The target was a DUF6455 domain-containing protein from the Paracoccaceae, possibly a single domain of a longer chain. Its binding site was a largely helical surface with a loop at one edge, and the binder was a miniprotein of 87 residues. All structures and binding effects described here were computed, and none was measured.

Target sequence: MKDGNTKPIPAGDIYRHMWLTSSVAKAVGVDLGAARAEGTLAASDYSRMLTNCRNAGCDKSCALWLSQQNGPSSSAPEFCVNGALLTQLKR

Starting binder sequence: GESFFEFKARFLRELIERYPDEFERHADEFYLFLSLVEEALEDRRGIDLDLYDREEVVRVFRRMLRNYSEFFSPEIIRVIEEIIAAA

The binder's first helix lay mainly against the target's Ala63 to Gly71 stretch, and its second against the helix bearing Tyr15, Arg16 and Trp19. Each variant was made from the working design, the best so far, and compared with it.

At first pass, changing isoleucine 16 to methionine seemed to hurt predicted binding. The binder's Ile16 had rested against the target's Ala63 and Leu64, whereas the variant could not be placed reliably. A branched, fairly rigid side chain may have suited this nonpolar patch better than a flexible one.

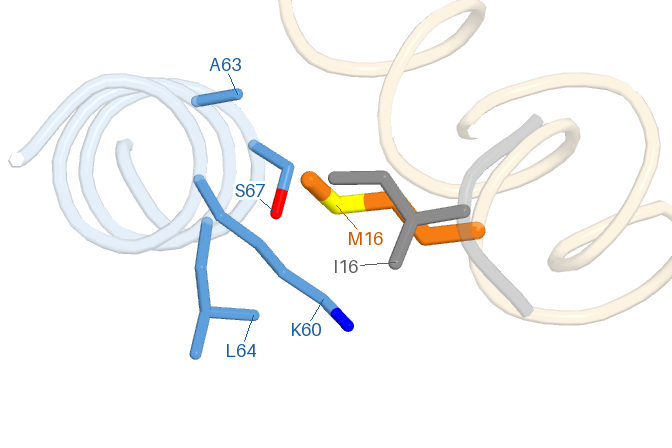
Isoleucine 16 to methionine, with the old side chain in gray, the new in orange, and target residues Lys60, Ala63, Leu64 and Ser67 in blue. In every panel, a dashed line is a polar contact in that particular model; the discussion ignores those that don't recur across predictions.

Consider next leucine 12 to phenylalanine, which was predicted to hurt binding severely. The leucine had nestled among the target's Trp19, Leu66 and Ser67. With phenylalanine, the binder's position became uncertain, suggesting that this space could not take a broad, rigid ring.

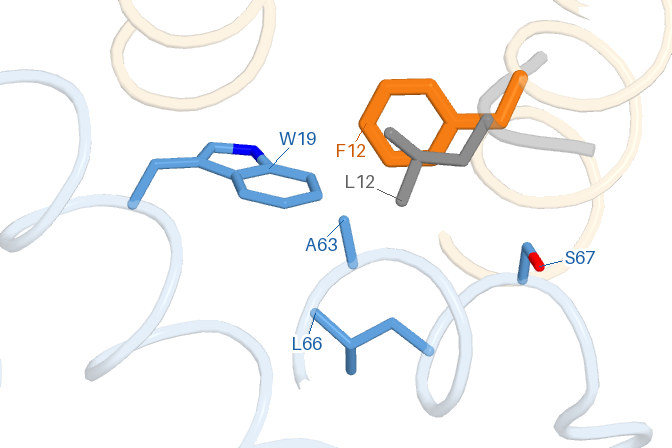
Leucine 12 to phenylalanine, with target Trp19, Ala63, Leu66 and Ser67.

According to the model, tyrosine 31 to tryptophan probably impaired recognition greatly. The tyrosine had lain against the target's Arg16, Trp19 and Leu20, and no dependable arrangement emerged for its replacement. Both residues are aromatic, so the tyrosine's particular size, shape or hydroxyl group may have mattered.

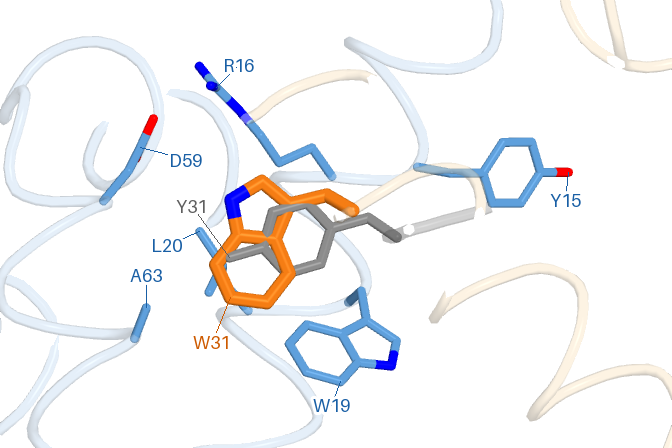
Tyrosine 31 to tryptophan, with target residues including Arg16, Trp19 and Leu20.

For the alanine 9 to phenylalanine variant, predicted binding deteriorated. The alanine's methyl group had touched the target's Ser67, but the variant had no well-defined placement. Where helices approach closely, a large side chain can hold them apart, and that may have happened here.

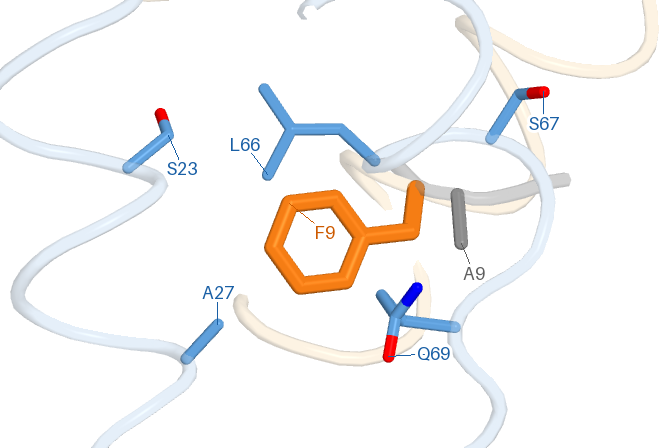
Alanine 9 to phenylalanine, with target residues including Leu66, Ser67 and Gln69.

Changing leucine 34 to phenylalanine appeared to weaken modelled binding. The leucine had leaned on the target's Trp19, and the modelled complex became unreliable after the change. Aromatic rings can pair favorably, but this position perhaps lacked the necessary room or angle.

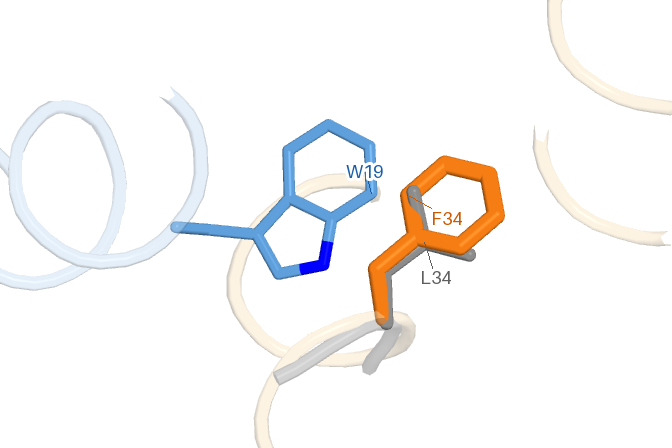
Leucine 34 to phenylalanine, with target Trp19.

Take phenylalanine 5 to isoleucine, which reduced predicted binding. The ring had spanned the target's Ala27, Gln69 and Gly71, whereas isoleucine only grazed Gln69 and Gly71. The shorter side chain apparently could not bridge the target's helix and loop.

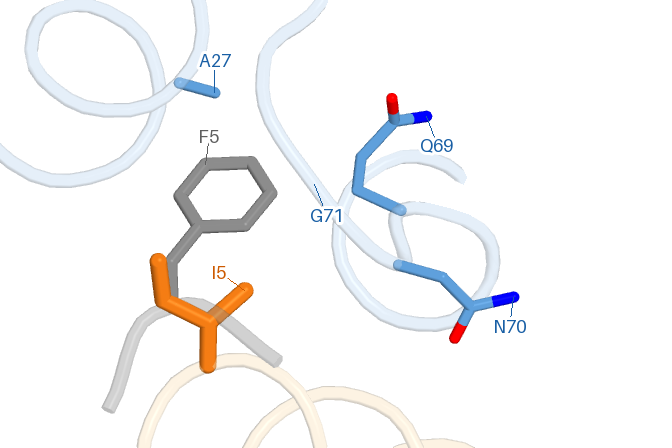
Phenylalanine 5 to isoleucine, with target Ala27, Gln69, Asn70 and Gly71.

In the model, serine 35 to tryptophan greatly enhanced recognition. Serine had reached only the target's Trp19, but the indole ring covered Tyr15, Met18 and Trp19, probably burying nonpolar surface that had been left open. Elsewhere, the binder's Leu12, Glu24 and Asp28 settled against the target's Ala63, Lys60 and Asp13, respectively. This variant became the working design.

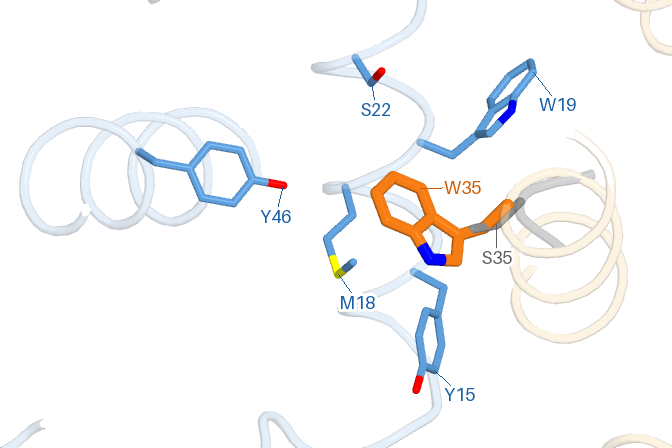
Serine 35 to tryptophan, with target residues including Tyr15, Met18 and Trp19.

For the glutamate 6 to arginine variant, predicted binding improved. Glutamate had made no lasting contact, whereas arginine formed a hydrogen bond to the backbone of the target's Asn70. Arginine is long and can donate hydrogen bonds to a backbone carbonyl, which plausibly explained the gain. The change was carried forward alongside Trp35.

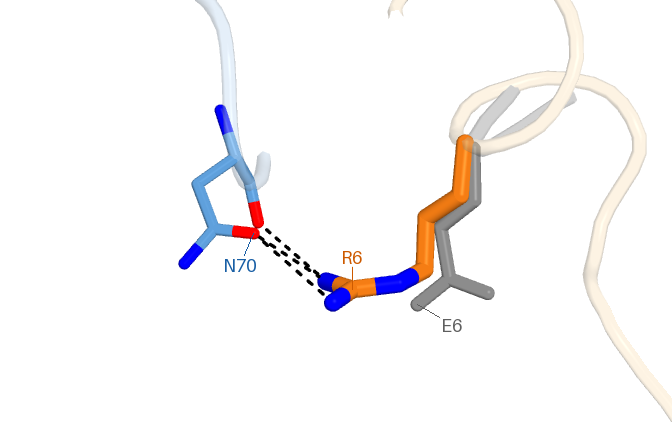
Glutamate 6 to arginine, with target Asn70.

Changing phenylalanine 5 to leucine seemed to hurt computed binding. Leucine kept contact with the target's Gly71 but lost Ala27 and Gln69. Together with the isoleucine result, this suggested that the position needed the reach and flat face of a ring as well as hydrophobicity.

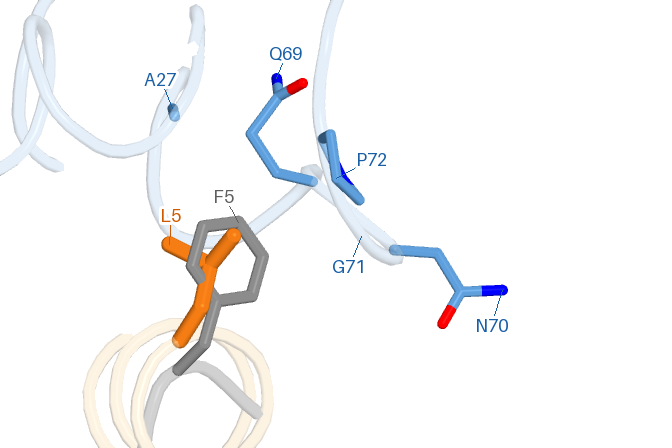
Phenylalanine 5 to leucine, with target residues including Ala27, Gln69 and Gly71.

Now consider tryptophan 35 to arginine, which sharply reduced predicted binding. Arginine retained the target's Trp19 but gave up Tyr15 and Met18. The binder's Leu12 also parted from the target's Ala63 and Leu66, and its Asp28 from Asp13. Neither a small polar residue nor a long charged one, it seemed, could cover this patch as the indole did.

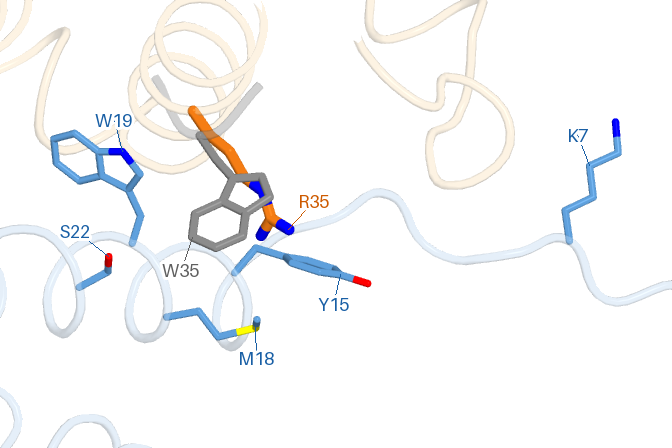
Tryptophan 35 to arginine, with target residues including Tyr15, Met18 and Trp19.

According to the model, combining phenylalanine 4 to aspartate, phenylalanine 5 to leucine and glutamate 81 to arginine probably impaired recognition. Positions 4 and 81 had no persistent target contact before or after, while position 5 lost its hold on the target's Ala27, Gln69 and Gly71. Leu5 had been unfavorable alone and was the likely cause, although the other changes were not tested separately.

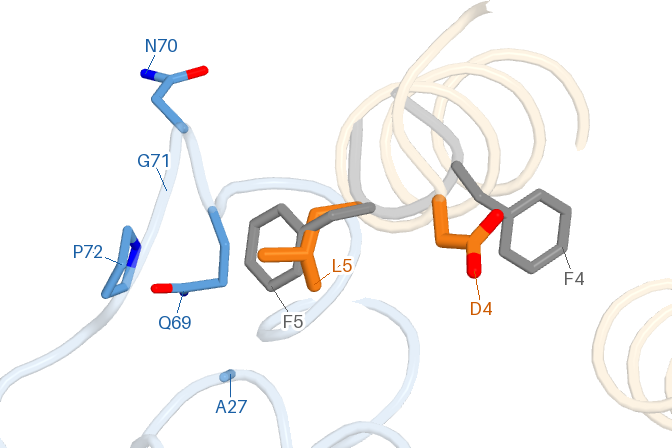
Phenylalanine 5 to leucine and phenylalanine 4 to aspartate, with target residues including Ala27, Gln69 and Gly71.

For the variant combining glutamate 56 to arginine, phenylalanine 71 to leucine and valine 79 to glutamate, predicted binding improved. None of these binder positions touched the target steadily in either form. Elsewhere, the backbone of the binder's Leu34 gained a hydrogen bond to the target's Trp19, while the binder's Glu38 settled against that tryptophan and hydrogen-bonded to Ser22. The binder's Lys8 lost its hydrogen bond to the target's Ser23, and its Glu24 fitted less closely against Lys60.

The effect was presumably indirect, and no single change could be credited. All three entered the working design.

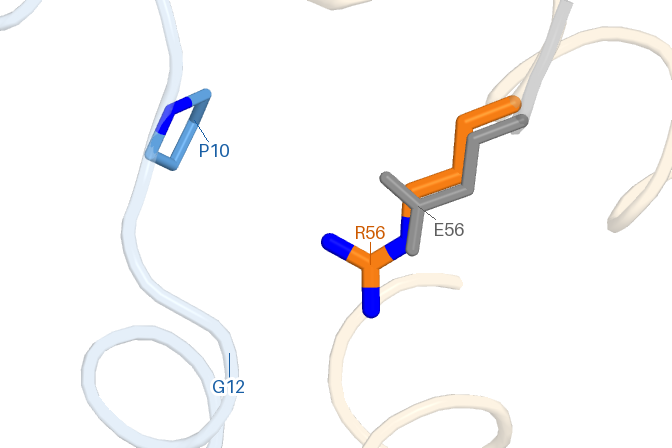
Glutamate 56 to arginine, with target Pro10 and Gly12.

Together, lysine 8 to phenylalanine, tryptophan 35 to serine and leucine 51 to glycine appeared to weaken modelled binding severely. Position 8 still touched the target's Trp19, and position 51 remained out of contact, but Ser35 merely brushed Tyr15 and Trp19. The binder's Leu34 and Glu38 lost their recent gains, though its Glu24 regained its fit against the target's Lys60. Given the earlier results at position 35, removing the indole probably accounted for much of the decline.

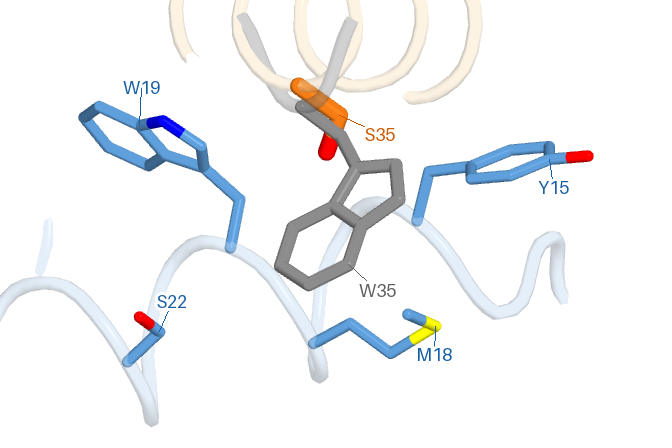
Tryptophan 35 to serine, with target Tyr15, Met18, Trp19 and Ser22.

Consider the combination of tyrosine 31 to glutamate, tryptophan 35 to serine and leucine 51 to glutamate, which greatly reduced predicted binding. The two rings had covered the target's Tyr15, Arg16, Met18, Trp19 and Leu20, while the binder's Leu51 had made no stable contact. The variant could not be positioned with any certainty. Stripping so much aromatic surface was a likely explanation, but the individual effects could not be separated.

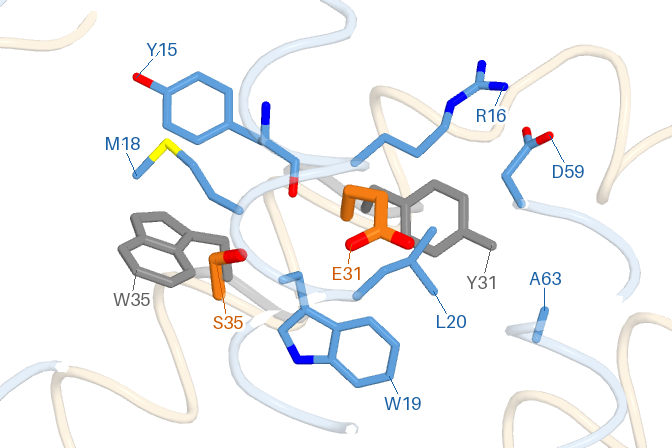
Tyrosine 31 to glutamate and tryptophan 35 to serine, laid onto the earlier design's pose, with target residues including Tyr15, Arg16 and Trp19.

In the model, arginine 45 to asparagine left recognition essentially intact. The arginine, in a binder loop, had only skimmed the target's Asp31, Gly33 and Ala34, and asparagine made no lasting contact. The binder's Lys8 recovered its hydrogen bond to the target's Ser23, while its Leu34 and Glu38 lost their recently gained contacts, which suggested that those were not decisive. The working design kept Arg45.

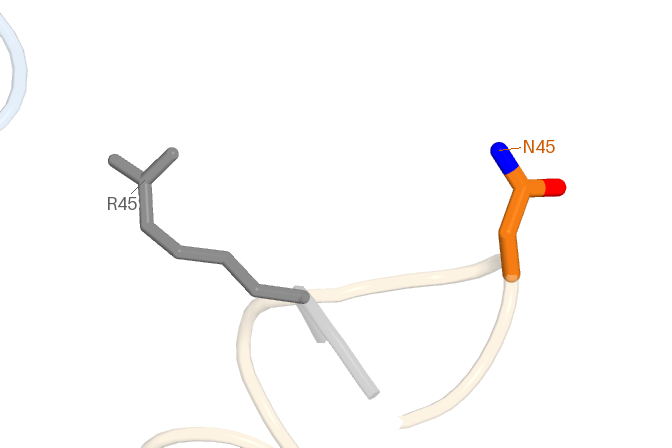
Arginine 45 to asparagine, with the old binder laid onto the new pose and no target residue near enough to draw.

For the aspartate 28 to methionine variant, predicted binding deteriorated sharply. Aspartate had touched the target's Gly12 and Asp13 and formed a salt bridge with Arg16. Methionine kept only the Asp13 contact, and the newer contacts of the binder's Leu34 and Glu38 again disappeared. An uncharged side chain cannot form a salt bridge, so losing the pairing with Arg16 was the most plausible cause.

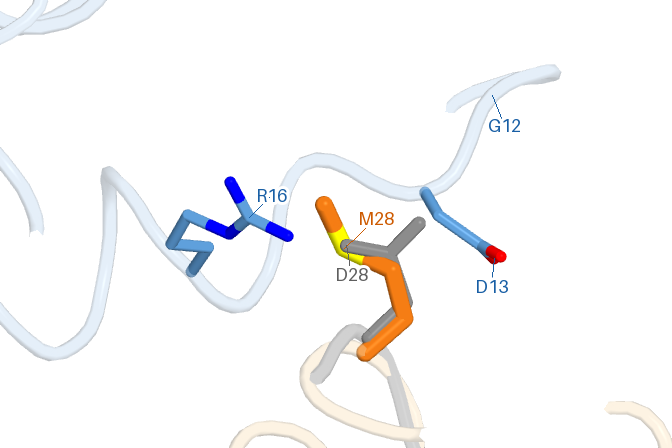
Aspartate 28 to methionine, with target Gly12, Asp13 and Arg16.

The best design overall carried serine 35 to tryptophan, glutamate 6 to arginine, glutamate 56 to arginine, phenylalanine 71 to leucine and valine 79 to glutamate. It was predicted to bind far better than the starting design, with a confidently modelled interface.

Final binder sequence: GESFFRFKARFLRELIERYPDEFERHADEFYLFLWLVEEALEDRRGIDLDLYDRERVVRVFRRMLRNYSELFSPEIIREIEEIIAAA

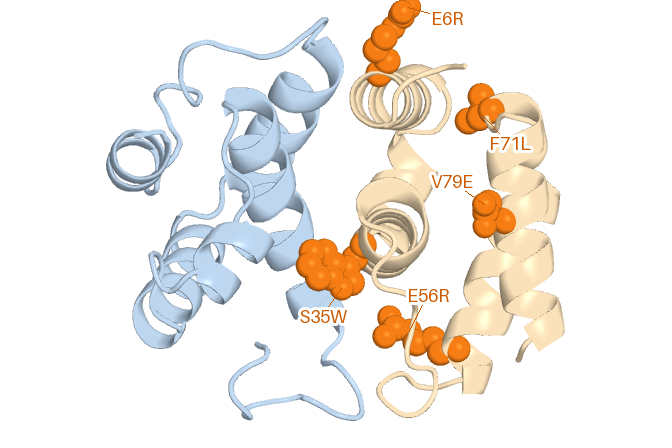
The final complex, with the target in pale blue, the binder in pale orange, and side chains differing from the start as orange spheres.

The predictions favored a binder that surrounded the target's Trp19, with tryptophan at binder position 35 extending over Tyr15 and Met18, tyrosine at 31, and leucines at 12 and 34. Along the first helix, they favored phenylalanine at 5, a small residue at 9 and isoleucine at 16. Arginine at 6 was also preferred, although its hydrogen bond to the target's Asn70 did not persist in the final model.

Acidic binder residues met the target's positive charges, with Asp28 at Arg16, Glu24 at Lys60, and Glu38, Glu42 and Asp43 at Lys26. Of these, only Asp28 was tested. The predictions argued against larger rings at binder positions 9, 12, 31 and 34, methionine at 16, smaller aliphatic residues at 5, serine or arginine at 35, and a nonpolar replacement for the charge at 28.